# Fitting a minibinder to an archaeal ADP-ribose pyrophosphatase

How can a small helical protein cover a surface that mixes greasy side chains with charges and exposed backbone? This site on an archaeal ADP-ribose pyrophosphatase has all three, and any polar group stripped of its water needs a new partner.

Target sequence: MRPFACDMILVENGKILLVKRGREPFKGEWAVPGGRIEDNETAEECAKREMKEETGLDVEPITFTGLYSDPNRDPRGIIVAAFLVKRTGGEVRAGDDADEARWFELHNLPKLCTDHGRIVRDAIRHLQ

Starting binder, 78 residues: LPEHISKKDFQKYVNLFKQIAEERSGMKIDEKDLEKFLNIFRFPLAQVPGNPEKAQELLEQFADIFIEAARIAEAEAQ

Folding the sequences together gives this model.
């Protein structure tokens, strides 16, 4: 079965939190924080765990925003479940697998890896 | 938002998922395999009560993924 991952969209004060990938594939590119769902883990448990690992933040998922299963979206075959999340604690820091975590204006996003640009645009519609 | 899906609503989605997957694949599928798969996504499924159109769409996406994996596994076993 193709692997599943969660991507977490956190928007505060008109800005989104992104991470700069520290490892291949897509090393040096900006991405939505995310990671693979582990064995015996639900998607919402993965969202909390990976957000903490990648950004230092404690979060709660608030909205499921879509499932992204296009066969060519990721060369690893990854299927993404995307979530809007809210911060419940912690302070932003880059995790071990990312070079940087940074806030970006929603109207001035960097180029994002894979289909993360579409994932962000779809998620933002749930805020309106 | 609900914290989790009710047992009744979850079973309804398992039944609908089984119907969709079996109709599209022509295979008989063990309900326990479907329950295990859907439990991973119980938070997304909890957000669709009262919206059967969204539930159908999500379960159809899951069914296509599940069927593709089952066909690959069957081909590799031969």
């Amino acid at each position: 079965m193709r692997p599943f991952a969660c991507d977490m969209i956190l928007v505060e004060n008109g800005k989104i939190l992104l991470v700069k990938r520290g490892r291949e594939p897509f090393k040096g590119e900006w991405a939505v924080p995310g990671g693979r769902i582990e064995d015996n883990e639900t998607a919402e448990e993965c969202a909390k765990r990976e957000m903490k690992e990648e950004t230092g933040l404690d979060v709660e998922p608030i909205t499921f925003t879509g499932l992204y299963s296009d066969p060519n979206r990721d060369p690893r075959g990854i299927i993404v479940a995307a979530f809007l999340v809210k911060r419940t604690g912690g302070e932003v820091r880059a995790g071990d697998d990312a070079d940087e975590a940074r806030w970006f204006e929603l109207h001035n996003l960097p180029k994002l890896c894979t289909d993360h640009g579409r994932i962000v645009r779809d998620a933002i519609r749930h805020l309106q | 938002l609900p914290e989790h899906i009710s047992k009744k609503d979850f079973q309804k989605y398992v039944n609908l998922f089984k119907q969709i997957a079996e109709e599209r694949s022509g295979m008989k599928i063990d309900e326990k395999d479907l329950e295990k798969f859907l439990n991973i996504f119980r938070f997304p499924l909890a957000q669709v009560p009262g919206n059967p159109e969204k539930a159908q769409e999500l379960l159809e996406q899951f069914a296509d993924i599940f069927i593709e994996a089952a066909r690959i596994a069957e081909a590799e076993a031969q």

All structures and effects here are computed predictions, untested by experiment. Each mutant carries substitutions in the binder and is compared with the incumbent, the best design so far, from which it is made.

## The binder's aromatic side chains

Assume p.Phe66Tyr were introduced. Is binding predicted to drop?

Result: No, it is predicted to stay about level, and the incumbent remains. Either ring, on binder helix 3, rests against target Met1, so the added hydroxyl seems to matter little.

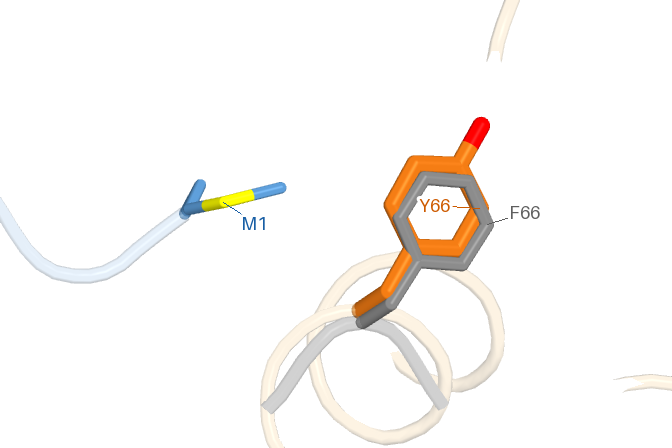
The p.Phe66Tyr site, with the old side chain gray, the new one orange and target Met1 blue. In every panel, a dashed line is a polar contact in that particular model; the discussion ignores those that don't recur across predictions.

Do p.Leu1Thr and p.Phe43Leu together reduce predicted affinity?

Result: Yes, they reduce it and are dropped. Both the binder's first residue and position 43 in helix 2 lose target Ile62, while binder Leu58 loses target Leu67. Thinner hydrophobic cover is a plausible cause, though neither substitution can be blamed alone.

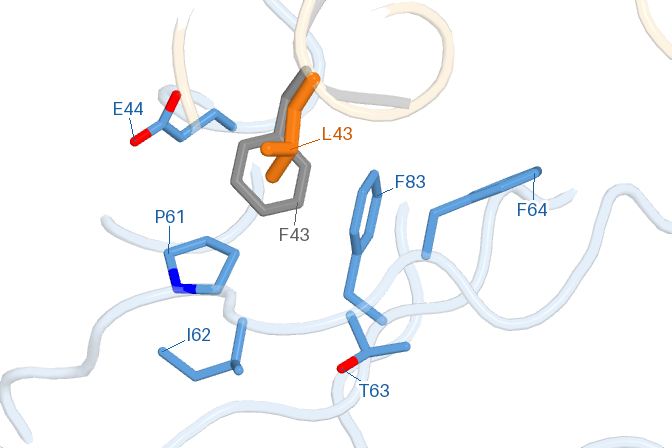
The p.Phe43Leu site with target Glu44, Pro61, Ile62 and Phe83.

Does p.Phe41Tyr leave predicted binding unchanged?

Result: No, it falls sharply, and phenylalanine stays. This helix 2 ring still meets target Phe4 and Ala43 but loses Ile37. Its largely nonpolar surroundings probably accommodate a hydroxyl poorly.

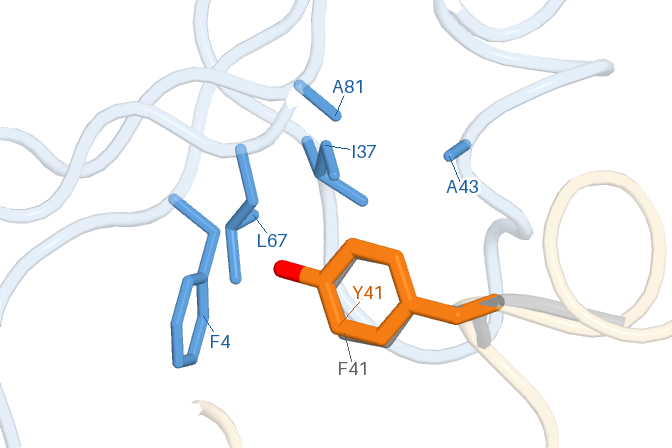
The p.Phe41Tyr site with target Phe4, Ile37 and Ala43.

## The target's N-terminal loop

Assume p.Ala69Gln were introduced. Is binding predicted to drop?

Result: No, it is predicted to rise, and this mutant becomes the incumbent. In helix 3, alanine reaches only target Met1; glutamine also lies against Arg2 and hydrogen-bonds to its backbone, which may secure the loop. Binder Glu68 gains a salt bridge to that arginine, and binder Ile72 settles against it. Other packing rearranges, with binder Phe41 giving up target Ile37.

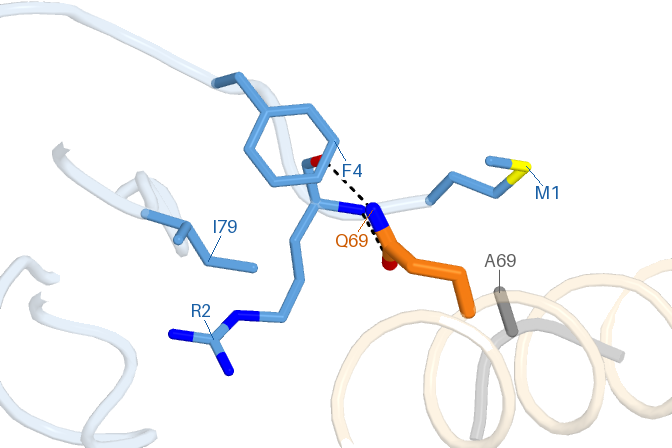
The p.Ala69Gln site with target Met1, Arg2 and Phe4.

## Across the target's strands

Do p.Phe41Thr and p.Gln61Phe reduce predicted affinity?

Result: Yes, severely, and neither is kept. In the incumbent, binder Phe41 contacts target Phe4 and Ala43, and Gln61 in binder helix 3 hydrogen-bonds to the backbone of target Leu67. The mutant lacks that ring and that amide, but it cannot be placed reliably on the target, so its contacts are unknown.

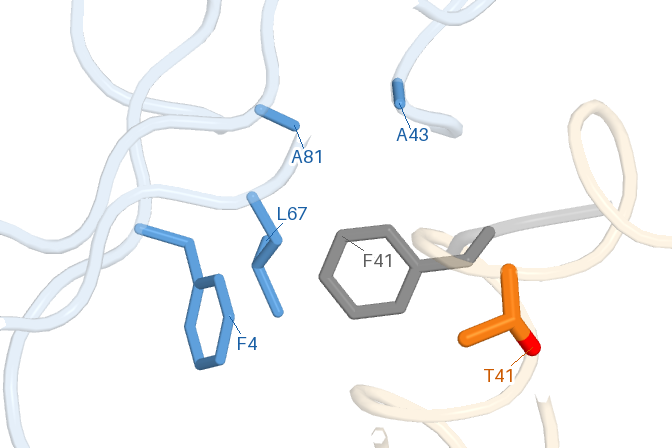
The p.Phe41Thr site with target Phe4, Ala43, Leu67 and Ala81.

Does p.Phe41Val leave predicted binding unchanged?

Result: No, it drops steeply, and the incumbent stands. Valine finds no lasting contact where the ring meets target Phe4 and Ala43. The binder shifts, and its Ile40 loses a backbone hydrogen bond with target Ala43. Being hydrophobic is apparently insufficient without the ring's size and shape.

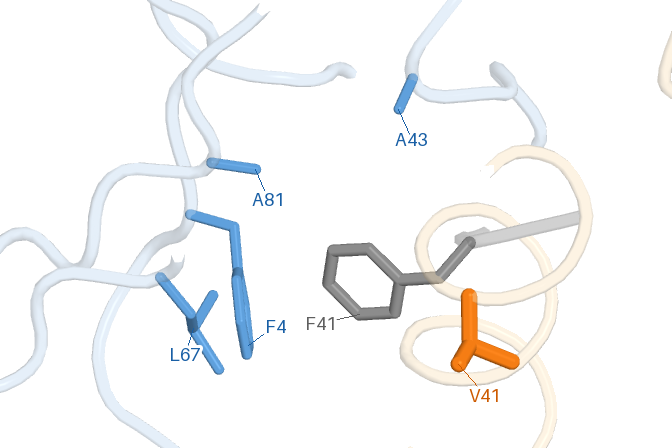
The p.Phe41Val site with target Phe4, Ala43, Leu67 and Ala81.

Assume p.Glu3Ile and p.Gln61Glu were introduced. Is binding predicted to drop?

Result: No, it is predicted to stay roughly level, and the pair is not adopted. Binder Glu61 still touches target Leu67 but loses the backbone hydrogen bond, while Ile3, in a binder loop, newly grazes target Pro61. The effects could both be small, or they could cancel.

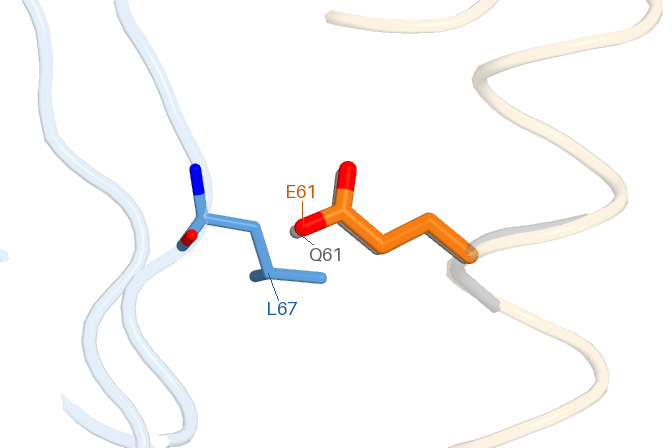
The p.Gln61Glu site with target Leu67.

## The target's exposed backbone

Does p.Glu76Lys reduce predicted affinity?

Result: Yes, it does, so glutamate stays in helix 3. Its carboxylate accepts a hydrogen bond from the backbone of target Met1, whereas lysine only brushes that residue. Lysine's charged amine cannot act as an acceptor, which probably explains the loss.

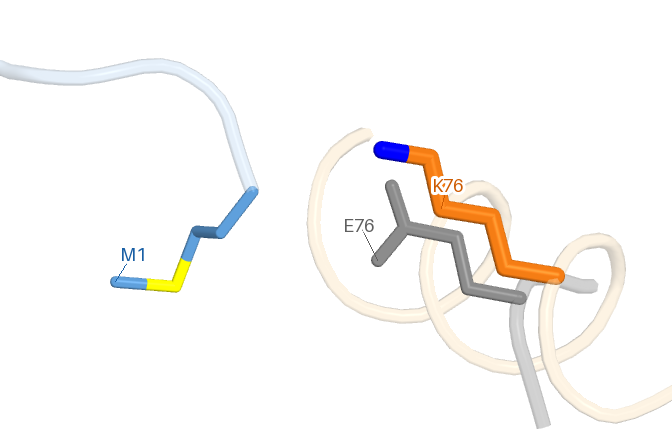
The p.Glu76Lys site with target Met1.

Does p.Ile40Tyr leave predicted binding unchanged?

Result: No, it falls a long way, and isoleucine is retained. In helix 2, tyrosine preserves the contact with target Ile37 and the backbone hydrogen bond with target Ala43, and also reaches Asp39. These contacts do not explain the decline.

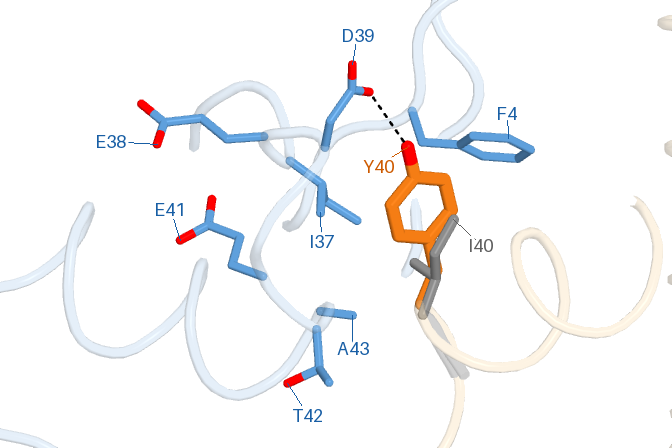
The p.Ile40Tyr site with target Ile37, Asp39 and Ala43.

Assume p.Gln69Met were introduced. Is binding predicted to drop?

Result: Yes, a large drop is predicted, and glutamine stays. Methionine lies against target Met1 and Phe4 but gives up Arg2 and its backbone hydrogen bond. Further along the binder helix, Ile72, Ala73 and Glu76 lose their hold on the same loop. The amide seems to supply something that length alone cannot.

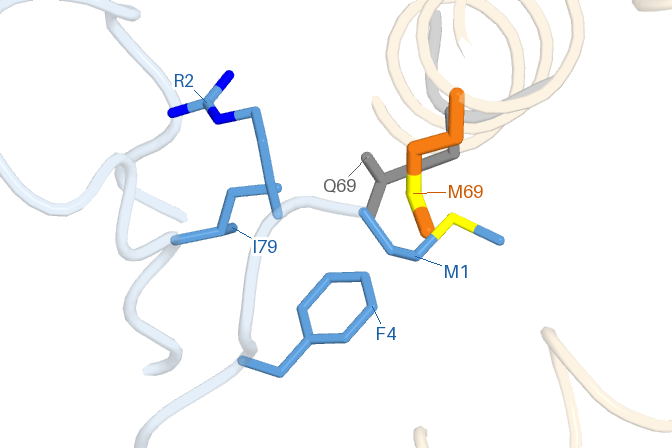
The p.Gln69Met site with target Met1, Arg2 and Phe4.

Does p.Gln47Arg reduce predicted affinity?

Result: Yes, greatly, and it is set aside. From helix 2, glutamine hydrogen-bonds to the backbone of target Ile62 and Phe64 while resting on Thr63. Arginine merely skims target Pro61. An amide both donates and accepts hydrogen bonds, which likely suits this strand better than a longer side chain that only donates.

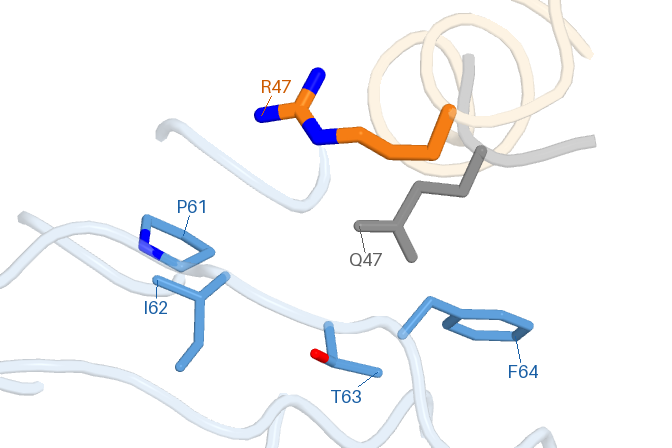
The p.Gln47Arg site with target Pro61, Ile62, Thr63 and Phe64.

## Around the target's Pro61 strand

Do p.Glu3Thr and p.Ala70Val leave predicted binding unchanged?

Result: No, it goes up, and both enter the incumbent. Unlike the glutamate it replaces, binder Thr3 lightly touches target Glu44 and Pro61. Position 70 in helix 3 has no stable target contact before or after. Removing a negative charge near target Glu44 might help, but the contributions cannot be separated.

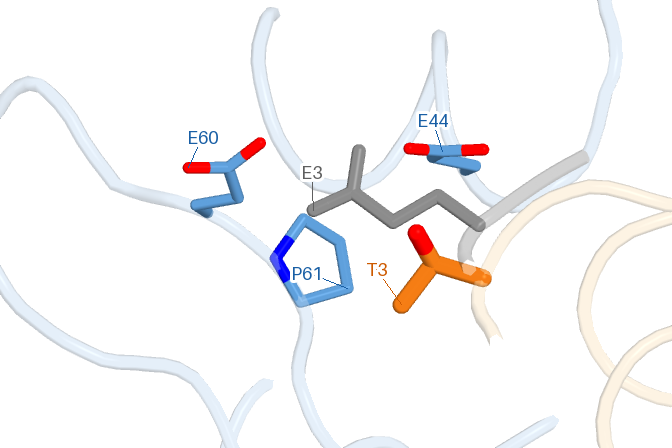
The p.Glu3Thr site with target Glu44, Glu60 and Pro61.

Assume p.Gln47Asn were introduced. Is binding predicted to drop?

Result: Yes, it is predicted to drop, so glutamine remains. Asparagine contacts target Thr63 and keeps the backbone hydrogen bond to Phe64, but loses the bond to Ile62. One methylene shorter, it appears unable to span the same stretch.

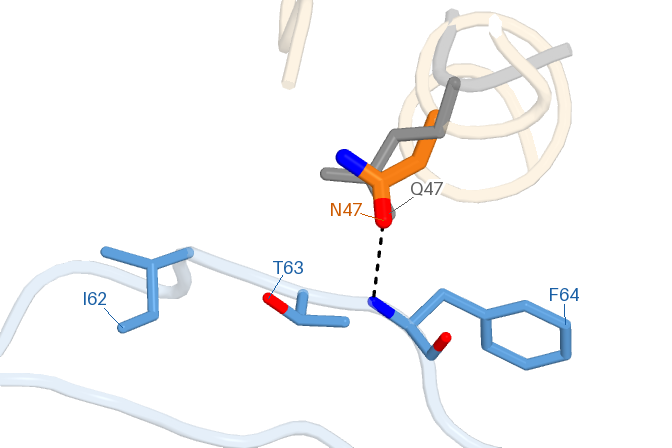
The p.Gln47Asn site with target Ile62, Thr63 and Phe64.

## Behind the binding face

Does p.Phe17Val reduce predicted affinity?

Result: No, it raises it, and valine is carried forward. Neither residue at this helix 1 position makes lasting contact with the target, but binder Phe41 now reaches target Ala81. The smaller side chain may let the binder's helices settle differently.

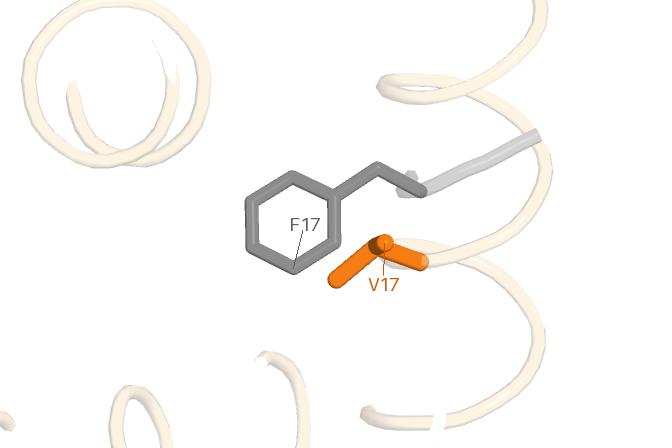
The p.Phe17Val site, with no target residue close enough to draw.

## Along binder helix 3

Does p.Phe62Leu leave predicted binding unchanged?

Result: Yes, essentially, and the incumbent stays. Leucine covers target Leu67 as phenylalanine does, while binder Phe41 trades target Ala81 for Leu67. An aromatic ring seems optional at position 62.

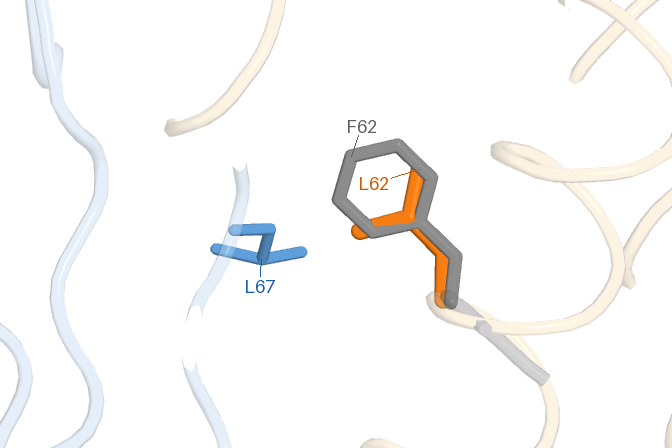
The p.Phe62Leu site with target Leu67.

Assume p.Gln69Ala were introduced. Is binding predicted to drop?

Result: Yes, a drop is predicted, and glutamine is kept. Alanine retains target Met1 but loses Arg2, as do binder Glu68 and Ile72. This mirrors p.Ala69Gln and supports the idea that glutamine anchors the loop.

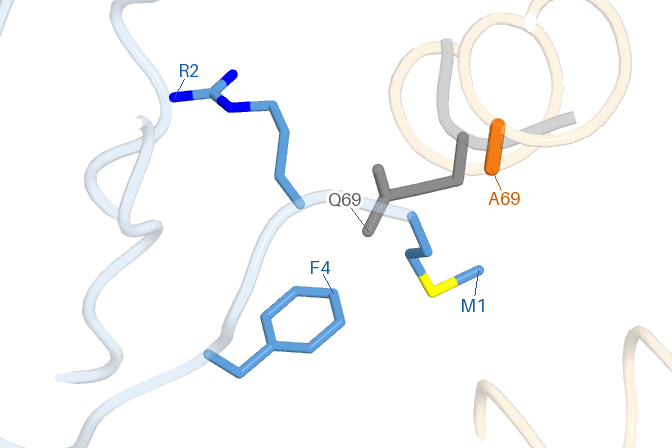
The p.Gln69Ala site with target Met1, Arg2 and Phe4.

## The whole interface

The best design combines p.Glu3Thr, p.Phe17Val, p.Ala69Gln and p.Ala70Val, and is predicted to bind far better than the start, with a confidently modelled interface.

Its sequence: LPTHISKKDFQKYVNLVKQIAEERSGMKIDEKDLEKFLNIFRFPLAQVPGNPEKAQELLEQFADIFIEQVRIAEAEAQ

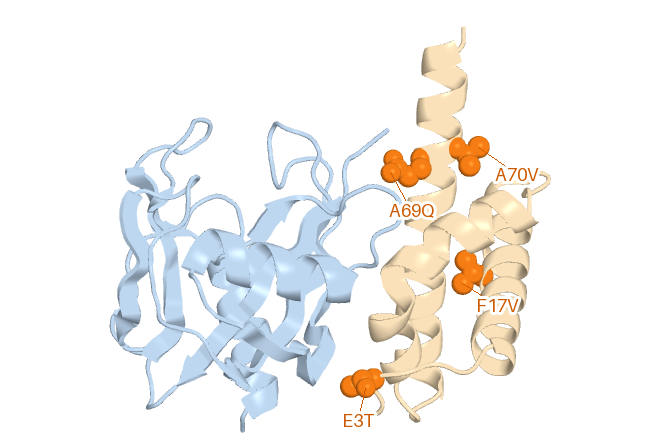
The whole complex, with the target pale blue, the binder pale orange and side chains that differ from the start as orange spheres.

What does this target want from a binder?

The predictions favor hydrophobic cover over its strands: binder Phe41 against target Phe4, Ala43 and Ala81, binder Ile40 against target Phe4 and Ile37, and probably binder Phe43 across target Ile62 and Phe83. They also favor polar side chains that reach its backbone: Gln47 to target Ile62 and Phe64, Gln69 to target Arg2, and Glu76 to target Met1. Away from the interface, valine is preferred to phenylalanine at binder position 17.

On the binder, leucine at 62 and tyrosine at 66 appear tolerated. The predictions argue against a hydroxyl or a small side chain at 41, tyrosine at 40, a shorter amide or arginine at 47, alanine or methionine at 69, and charge reversal at 76.